Target, lactoylglutathione lyase: MAEPQPATGLTDEVALSCCSDPDPSTKDFLLQQTMLRIKDPKKSLDFYTRVLGMTLIQKLDFPTMNFSLYFLAYEDKNDFPKDKNEKMAWVFSRKATLELTHNWGTENDETQSYHNGNSDPRGFGHIGIAVPDVYGACKRFEELGVKFVKKPDDGKMKGLAFIQDPDGYWIEILNPNKIAATISS

Starting nanobody: QVQLVESGGGLVQAGASLRLSCAASGSGVSVDRYVNGWYRQAPGKQRELVAAIAAGSNVTNYADSVKGRFTISRDRAKNMVYLQMNSLKPEDTAVYYCNFAEPVSIVLIESWGQGTQVTVSS

Modelled complex:
């Protein structure tokens, strides 16, 4: 039986040796947001709420600087604090929020677009949405006209998909309970 | 890093015109990446926004006190931002600052010029 030797990447031992135990001062840190620049908030808000089922939890306008921010999350609108200062703290205490930045006017320029990180120069890749049924979700996405990078049965990684939002940002669609089987196939 | 240098200020009489220029330089700089703005500060007063152009578009915003008299513009090829100031009033007397801002959340990452003096005599 072949030993688990490294080919060209780090061995598990070396990778773990690069990690430290978390400092106690970080125990309450959380990954709070990812920001994406968007061309047209009408399209993005429709996609993230109607197609992906997120909730718009905060809209902030900066008219002197001609931009707006839209915060989206998997949250229930009935949980919004009524006091606006408490609401702001609540919003920035949510895990895994999506911040959409709209510079006003980009929607009116047919030549304007944002780079999604998946062509040269490469950078940001994608966000991931965990779903209980990838095939069911993707069937609905197809019926809604959602653009795919990879359908669930395309290629070797069965049961995992990539879709695009209106700006072309990649979104991975995965089932946490099926990932081990997908990697082994 | 963006470096900004203003020019075009001076002493003029009420009713006259001036054009302020802001030259942007730095590795890979493009004025379109930023909200381009002009601010002013009169003696004893807070710095105030005069005009701004949105990042990535030509949408503009003006302070009420300058609407119809001032025009902000950019020249992408030269990496220049301008403020055309017409029908100047003594109340327009201030140091004018060029500002480039990148909205990155509820905060801005900003670069400022050194300022250019505009004095309008009655």
């Amino acid at each position: 039986m072949a030993e688990p030797q490294p080919a060209t990447g780090l061995t598990d031992e070396v990778a773990l040796s690069c990690c430290s135990d978390p400092d106690p001062s970080t125990k309450d840190f959380l990954l709070q947001q990812t920001m994406l620049r968007i061309k047209d908030p009408k399209k993005s808000l429709d996609f993230y709420t109607r197609v992906l089922g997120m909730t718009l939890i905060q809209k902030l306008d900066f008219p002197t600087m001609n931009f707006s921010l839209y915060f989206l999350a998997y949250e229930d609108k009935n949980d919004f604090p009524k006091d606006k200062n408490e609401k702001m703290a609540w919003v920035f205490s949510r895990k895994a929020t999506l911040e959409l930045t709209h510079n006003w006017g980009t929607e009116n320029d047919e030549t304007q677009s944002y780079h999604n990180g998946n062509s040269d120069p490469r950078g940001f890749g994608h966000i991931g949405i965990a779903v209980p049924d990838v095939y069911g979700a993707c069937k609905r996405f197809e019926e809604l006209g959602v653009k795919f990078v990879k359908k669930p049965d395309d290629g070797k990684m069965k049961g995992l998909a990539f879709i695009q939002d209106p700006d072309g940002y990649w979104i991975e669609i995965l089932n946490p309970n099926k990932i081990a089987a997908t990697i082994s196939s | 890093q963006v470096q900004l240098v203003e020019s075009g200020g001076g002493l003029v009489q009420a009713g006259a015109s001036l054009r302020l220029s802001c030259a942007a330089s730095g590795s890979g700089v493009s004025v379109d990446r930023y909200v381009n703005g002009w601010y002013r500060q009169a003696p004893g007063k807070q710095r105030e926004l005069v005009a701004a152009i949105a990042a990535g578009s030509n949408v503009t915003n003006y302070a009420d006190s300058v609407k119809g008299r001032f025009t902000i513009s950019r020249d992408r090829a030269k990496n220049m931002v301008y403020l055309q100031m017409n029908s100047l009033k003594p109340e327009d007397t201030a140091v004018y600052y060029c500002n480039f801002a990148e909205p990155v959340s509820i905060v801005l990452i900003e670069s400022w010029g050194q300022g250019t003096q505009v004095t309008v005599s009655s």

The site spans a hydrophobic patch on the target's strands (L60, F62, F67, L69, F71), the P63–M65 loop with neighbouring N66, and the stretch from N103 to T106. Swaps are always in the binder, and both chains are numbered sequentially, without antibody numbering. All structures and binding effects are model predictions, which experiments might contradict.

## Round 1

Binder A52 grazes target T64 and N66, A55 meets target N103, P103 rests on target F67, and I106 skirts the hydrophobic patch. Which way does binding move with A to Q at position 52, A to R at 55, P to D at 103 and I to E at 106?

Prediction: Sharply downward, with no reliable pose. Burying acids against the patch may be costly.

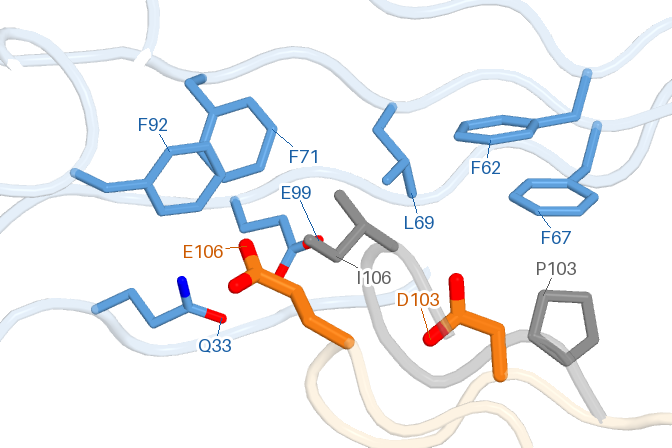
Swaps at 103 and 106, overlaid on the earlier pose near target F62, F67 and L69, with old side chains gray, new ones orange and target residues blue. In every panel, a dashed line is a polar contact in that particular model; the text follows the consensus of the predictions, so the two can differ.

## Round 2

Binder T60 brushes target N66, and P103 rests on target F67. What should T to A at position 60 and P to Q at 103 do?

Prediction: Diminish binding. Q103 keeps target F67 and reaches T101 and R37, but binder E102 loses its salt bridge to R37, perhaps because the loop shifts.

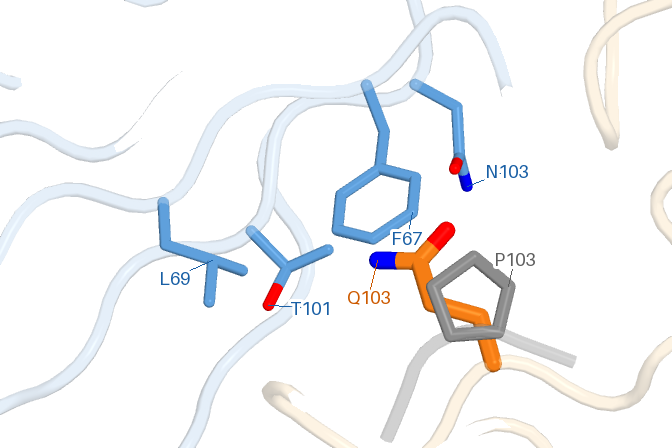
P to Q at 103, with target F67 and T101.

## Round 3

Binder S105 hydrogen-bonds to target E99, while I106 skirts the patch. True or false: S to W at position 105 and I to L at 106 boost affinity.

Prediction: False; it drops steeply. W105 meets target L69, F71 and F92, and L106 meets F62. The added packing may not repay the bulk and lost hydrogen bond.

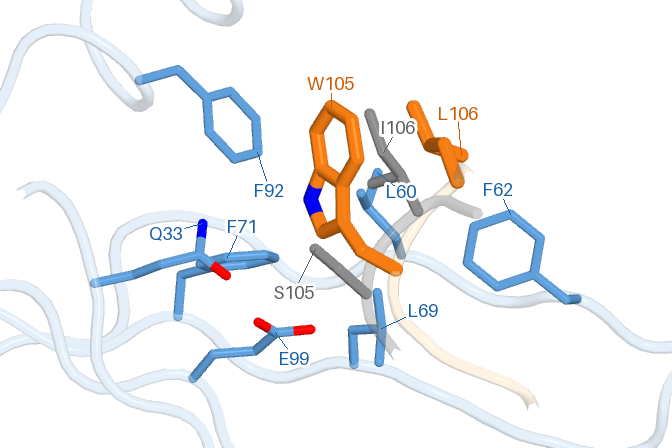
Swaps at 105 and 106, with target F62, L69, F71 and F92.

## Round 4

Binder V35 lies against target M65, and A52 grazes target T64 and N66. How do V to A at position 35 and A to S at 52 affect affinity?

Prediction: It increases, and both swaps are kept. A35 retains target M65, while S52 hydrogen-bonds to target N66 and the T64 backbone, probably anchoring that loop. Binder N61 now bonds to the target's P63 backbone, and I106 reaches F62.

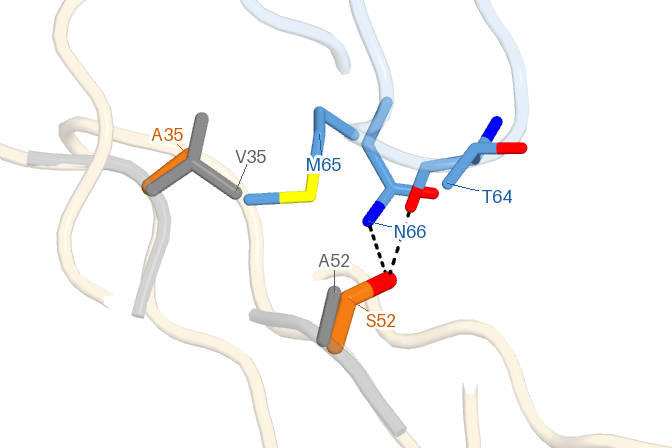
Swaps at 35 and 52, with target T64, M65 and N66.

## Round 5

Binder S105 bonds to target E99, and L108 contacts target F67. Can S to Q at position 105 with L to I at 108 out-bind the best design so far?

Prediction: No, it falls far short, lacking a dependable pose. Position 105 may have little room.

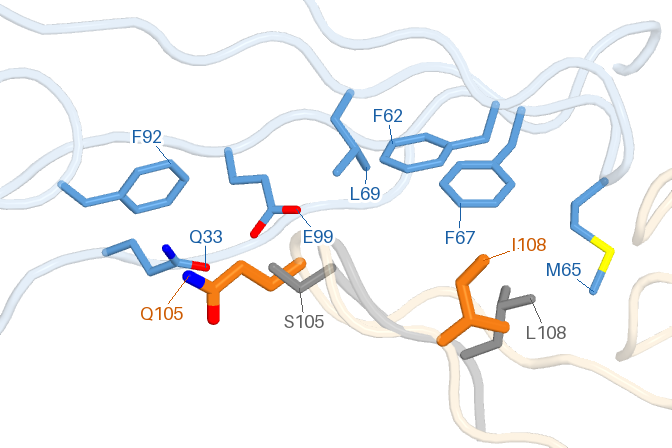
Swaps at 105 and 108, with target F67 and E99.

## Round 6

Binder A54 contacts target N66, and A101 grazes target M65. Does binding survive A to S at positions 54 and 101 intact?

Prediction: No, it weakens greatly. S54 adds a hydrogen bond to the target's W104 backbone, while binder N61 loses its own to P63. That trade hardly explains so large a fall.

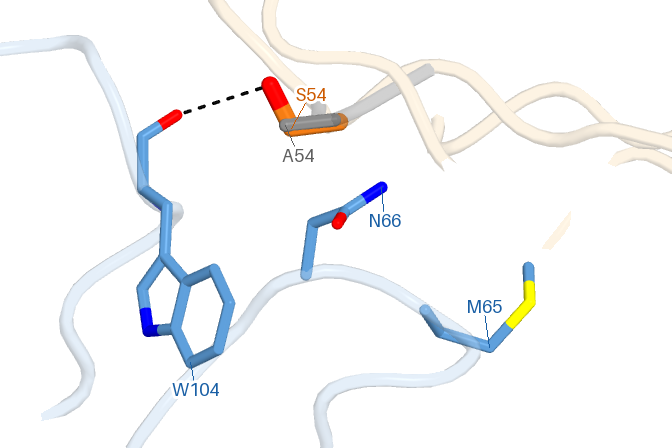
A to S at 54, with target N66 and W104.

## Round 7

Binder A35 touches target M65, and V59 spans target N66 and W104. Where does binding go with A to V at position 35 and V to S at 59?

Prediction: Far downward. S59 keeps only target W104, and the contacts with target P63 and F62 disappear. Serine may be too small here, or V35 may shift the binder.

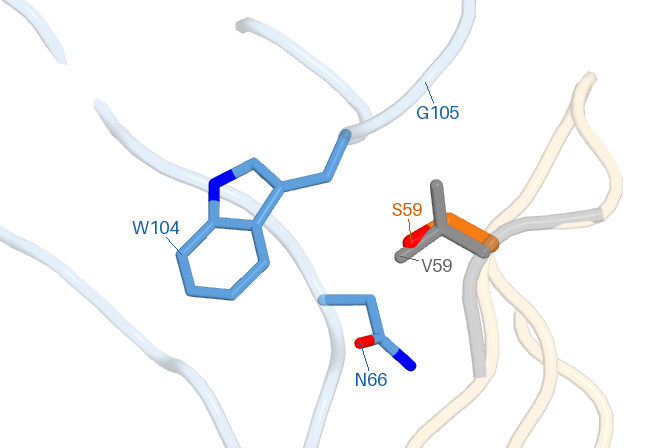
V to S at 59, with target N66 and W104.

## Round 8

Binder N61 bonds to target P63, P103 rests on target F67, G56 brushes target T106, and V104 grazes target M35. What is expected from G to Q at position 56, N to L at 61, P to L at 103 and V to I at 104?

Prediction: Much weaker binding, without a credible pose. One possible cause is that leucine cannot supply N61's hydrogen bond.

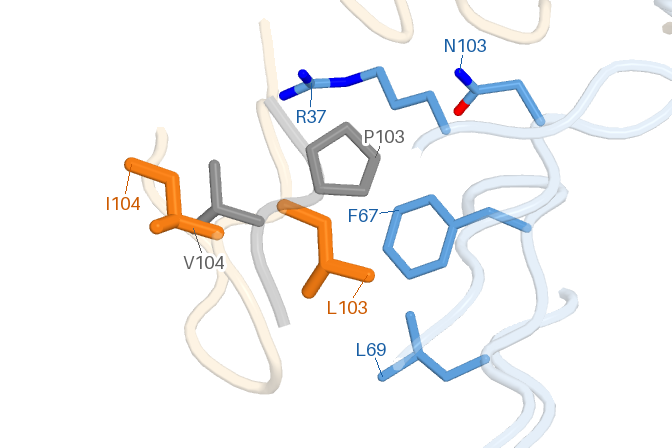
Swaps at 103 and 104, with target R37 and F67.

## Round 9

Binder A35 touches target M65, G56 brushes target T106, V59 spans target N66 and W104, and I106 meets target F62. True or false: A to P at position 35, G to A at 56, V to F at 59 and I to V at 106 raise affinity.

Prediction: False; it plunges, and no pose is convincing. Proline may distort the strand around position 35.

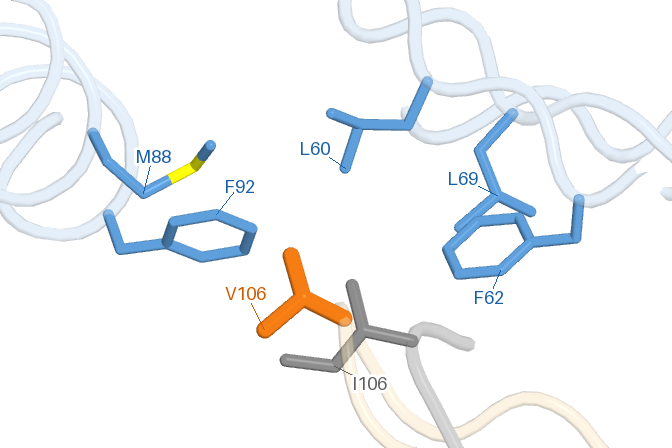
I to V at 106, with target L60, F62 and L69.

## Round 10

Binder A35, S52, A54 and A55 sit against target T64–N66 and N103. How does affinity respond to A to L at position 35, S to Y at 52, A to T at 54 and A to Q at 55?

Prediction: It decreases greatly, leaving no trustworthy pose. Every side chain grows, probably crowding a close fit.

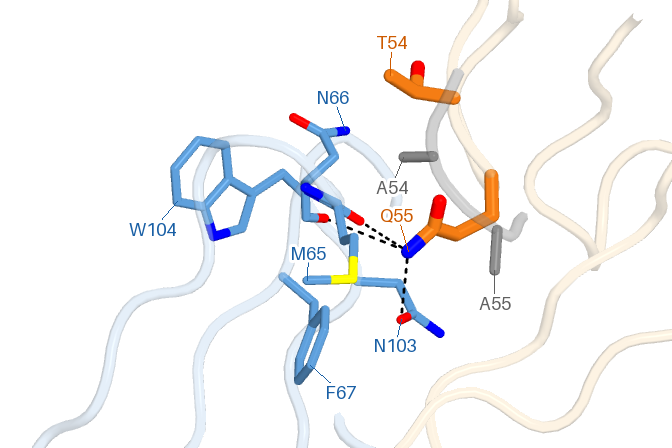
Swaps at 54 and 55, with target N66 and N103.

## Round 11

Binder I53 grazes target N66, G56 brushes target T106, I106 meets target F62, and L108 contacts target F67. Can I to T at position 53, G to N at 56, I to V at 106 and L to P at 108 beat the best design so far?

Prediction: Yes, and all four carry forward. T53's backbone bonds to target N66, and N56 reaches target Y114. V106 nestles against target L60, L69 and F71, while P108 covers M65 and F67. Binder A101 and E110 also settle on M65, and V104 on target M35. This broader packing apparently outweighs losing the polar links to target R37 and E99.

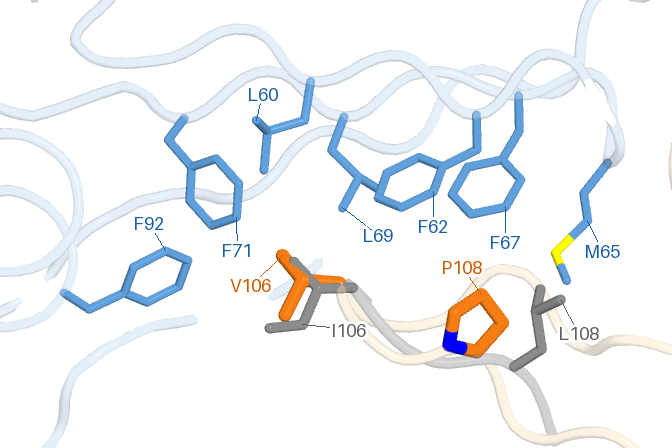
Swaps at 106 and 108, with target L60, M65, F67, L69 and F71.

## Round 12

Binder S52 and S57 bond to the target's T64 and W104 backbones, P103 rests on target F67, and S105 grazes target E99. Does binding withstand S to K at position 52, S to Y at 57, P to W at 103 and S to R at 105?

Prediction: No, it weakens drastically, with no reliable pose. These bulky replacements probably cannot fit.

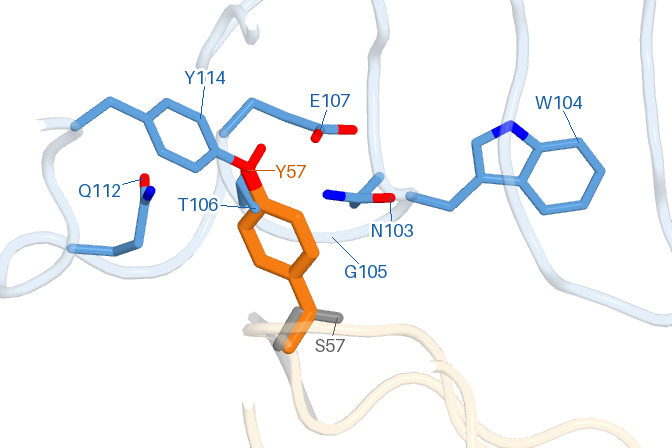
S to Y at 57, overlaid on the earlier pose near target W104, G105 and T106.

## Round 13

Binder V59 spans target N66 and W104, and P103 rests on target F67. Which way does binding move with V to Y at position 59 and P to T at 103?

Prediction: Upward, and both swaps stay. Y59 keeps both partners, plausibly covering more surface. T103 holds target F67 and adds a hydrogen bond to target N103, suiting this partly polar spot.

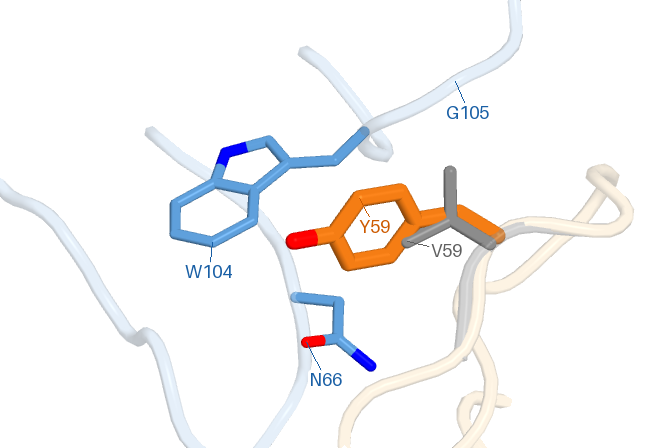
V to Y at 59, with target N66 and W104.

## Round 14

Binder Y59 spans target N66 and W104, N61 bonds to target P63, T103 holds target F67 and N103, and V106 fills the patch. What should Y to N at position 59, N to G at 61, T to G at 103 and V to Q at 106 do?

Prediction: Diminish binding greatly. N59 bonds to the target's W104 backbone, but the glycines make little contact and Q106 retains only target F92. Lost packing probably dominates.

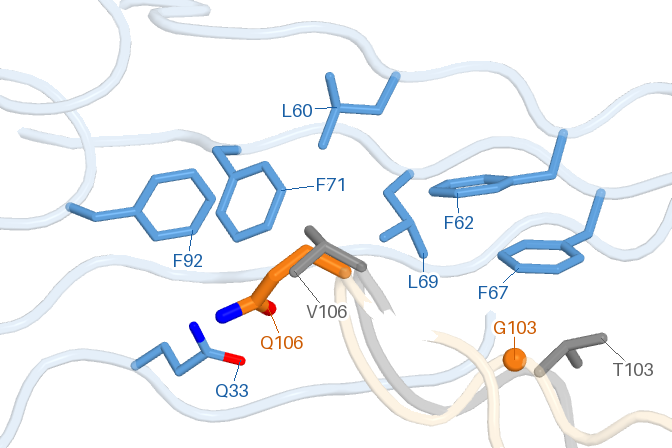
Swaps at 103 and 106, with target F67, L69 and F92.

## Round 15

Binder T53's backbone bonds to target N66, and N56 touches target Y114. True or false: T to P at position 53 and N to G at 56 boost affinity.

Prediction: False; it falls steeply, without a dependable pose. Proline may distort the backbone facing target N66.

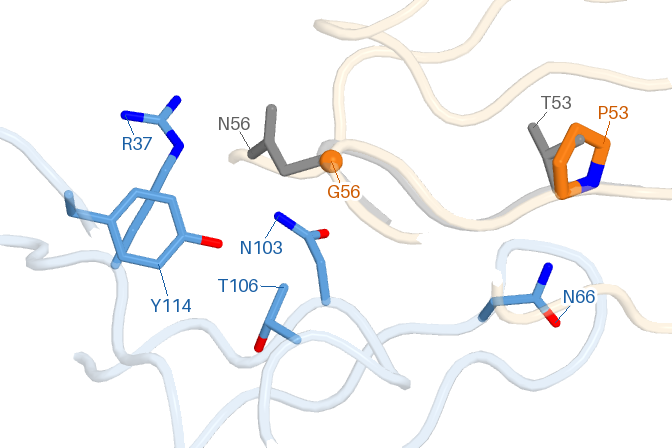
Swaps at 53 and 56, with target N66 and Y114.

## Round 16

Binder T53 bonds to target N66, and A101 contacts target M65. How do T to L at position 53 and A to F at 101 affect affinity?

Prediction: It decreases greatly. L53 loses the backbone bond, and F101 keeps target M65 while binder E110 leaves it, suggesting crowding. New contacts with target N103 and G105 apparently do not compensate.

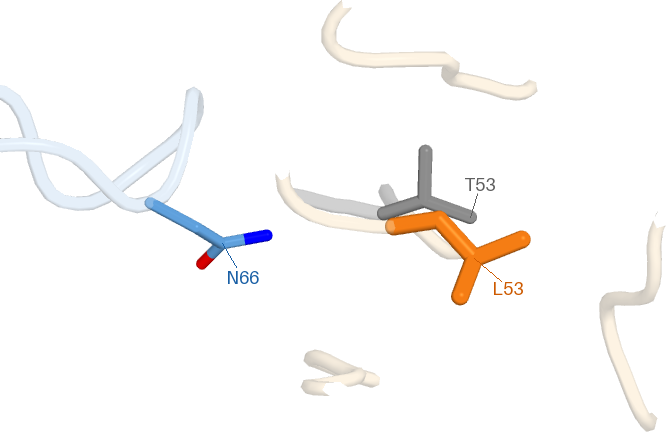
T to L at 53, with target N66.

## What the predictions favor

The round 13 design is best overall, with a confidently modelled interface and far stronger predicted binding than the start: QVQLVESGGGLVQAGASLRLSCAASGSGVSVDRYANGWYRQAPGKQRELVASTAANSNYTNYADSVKGRFTISRDRAKNMVYLQMNSLKPEDTAVYYCNFAETVSVVPIESWGQGTQVTVSS

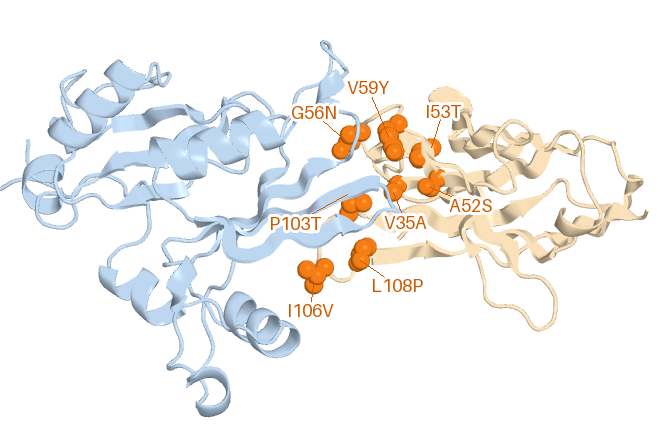
The final complex, target pale blue and binder pale orange, with changed side chains as orange spheres.

Since swaps come in groups, individual preferences remain inferences. The predictions favor compact hydrophobic side chains in CDR3: V106 against target L60, L69, F71 and F92, and P108 across target M65 and F67. Binder T103 combines packing on F67 with a hydrogen bond to target N103. Beside target M65, they favor alanine at binder positions 35 and 101.

In CDR2, they favor small polar residues: S52 and T53 bonding to target T64 and N66, S57 to the target's W104 backbone, and N61 to its P63 backbone. Binder N56 reaches target Y114, and position 59 accommodates tyrosine against target N66 and W104.

They disfavor bulk at binder positions 52 and 105, charged or polar side chains at 106, and proline at 35 or 53. An extra hydrogen bond alone does not guarantee stronger predicted binding.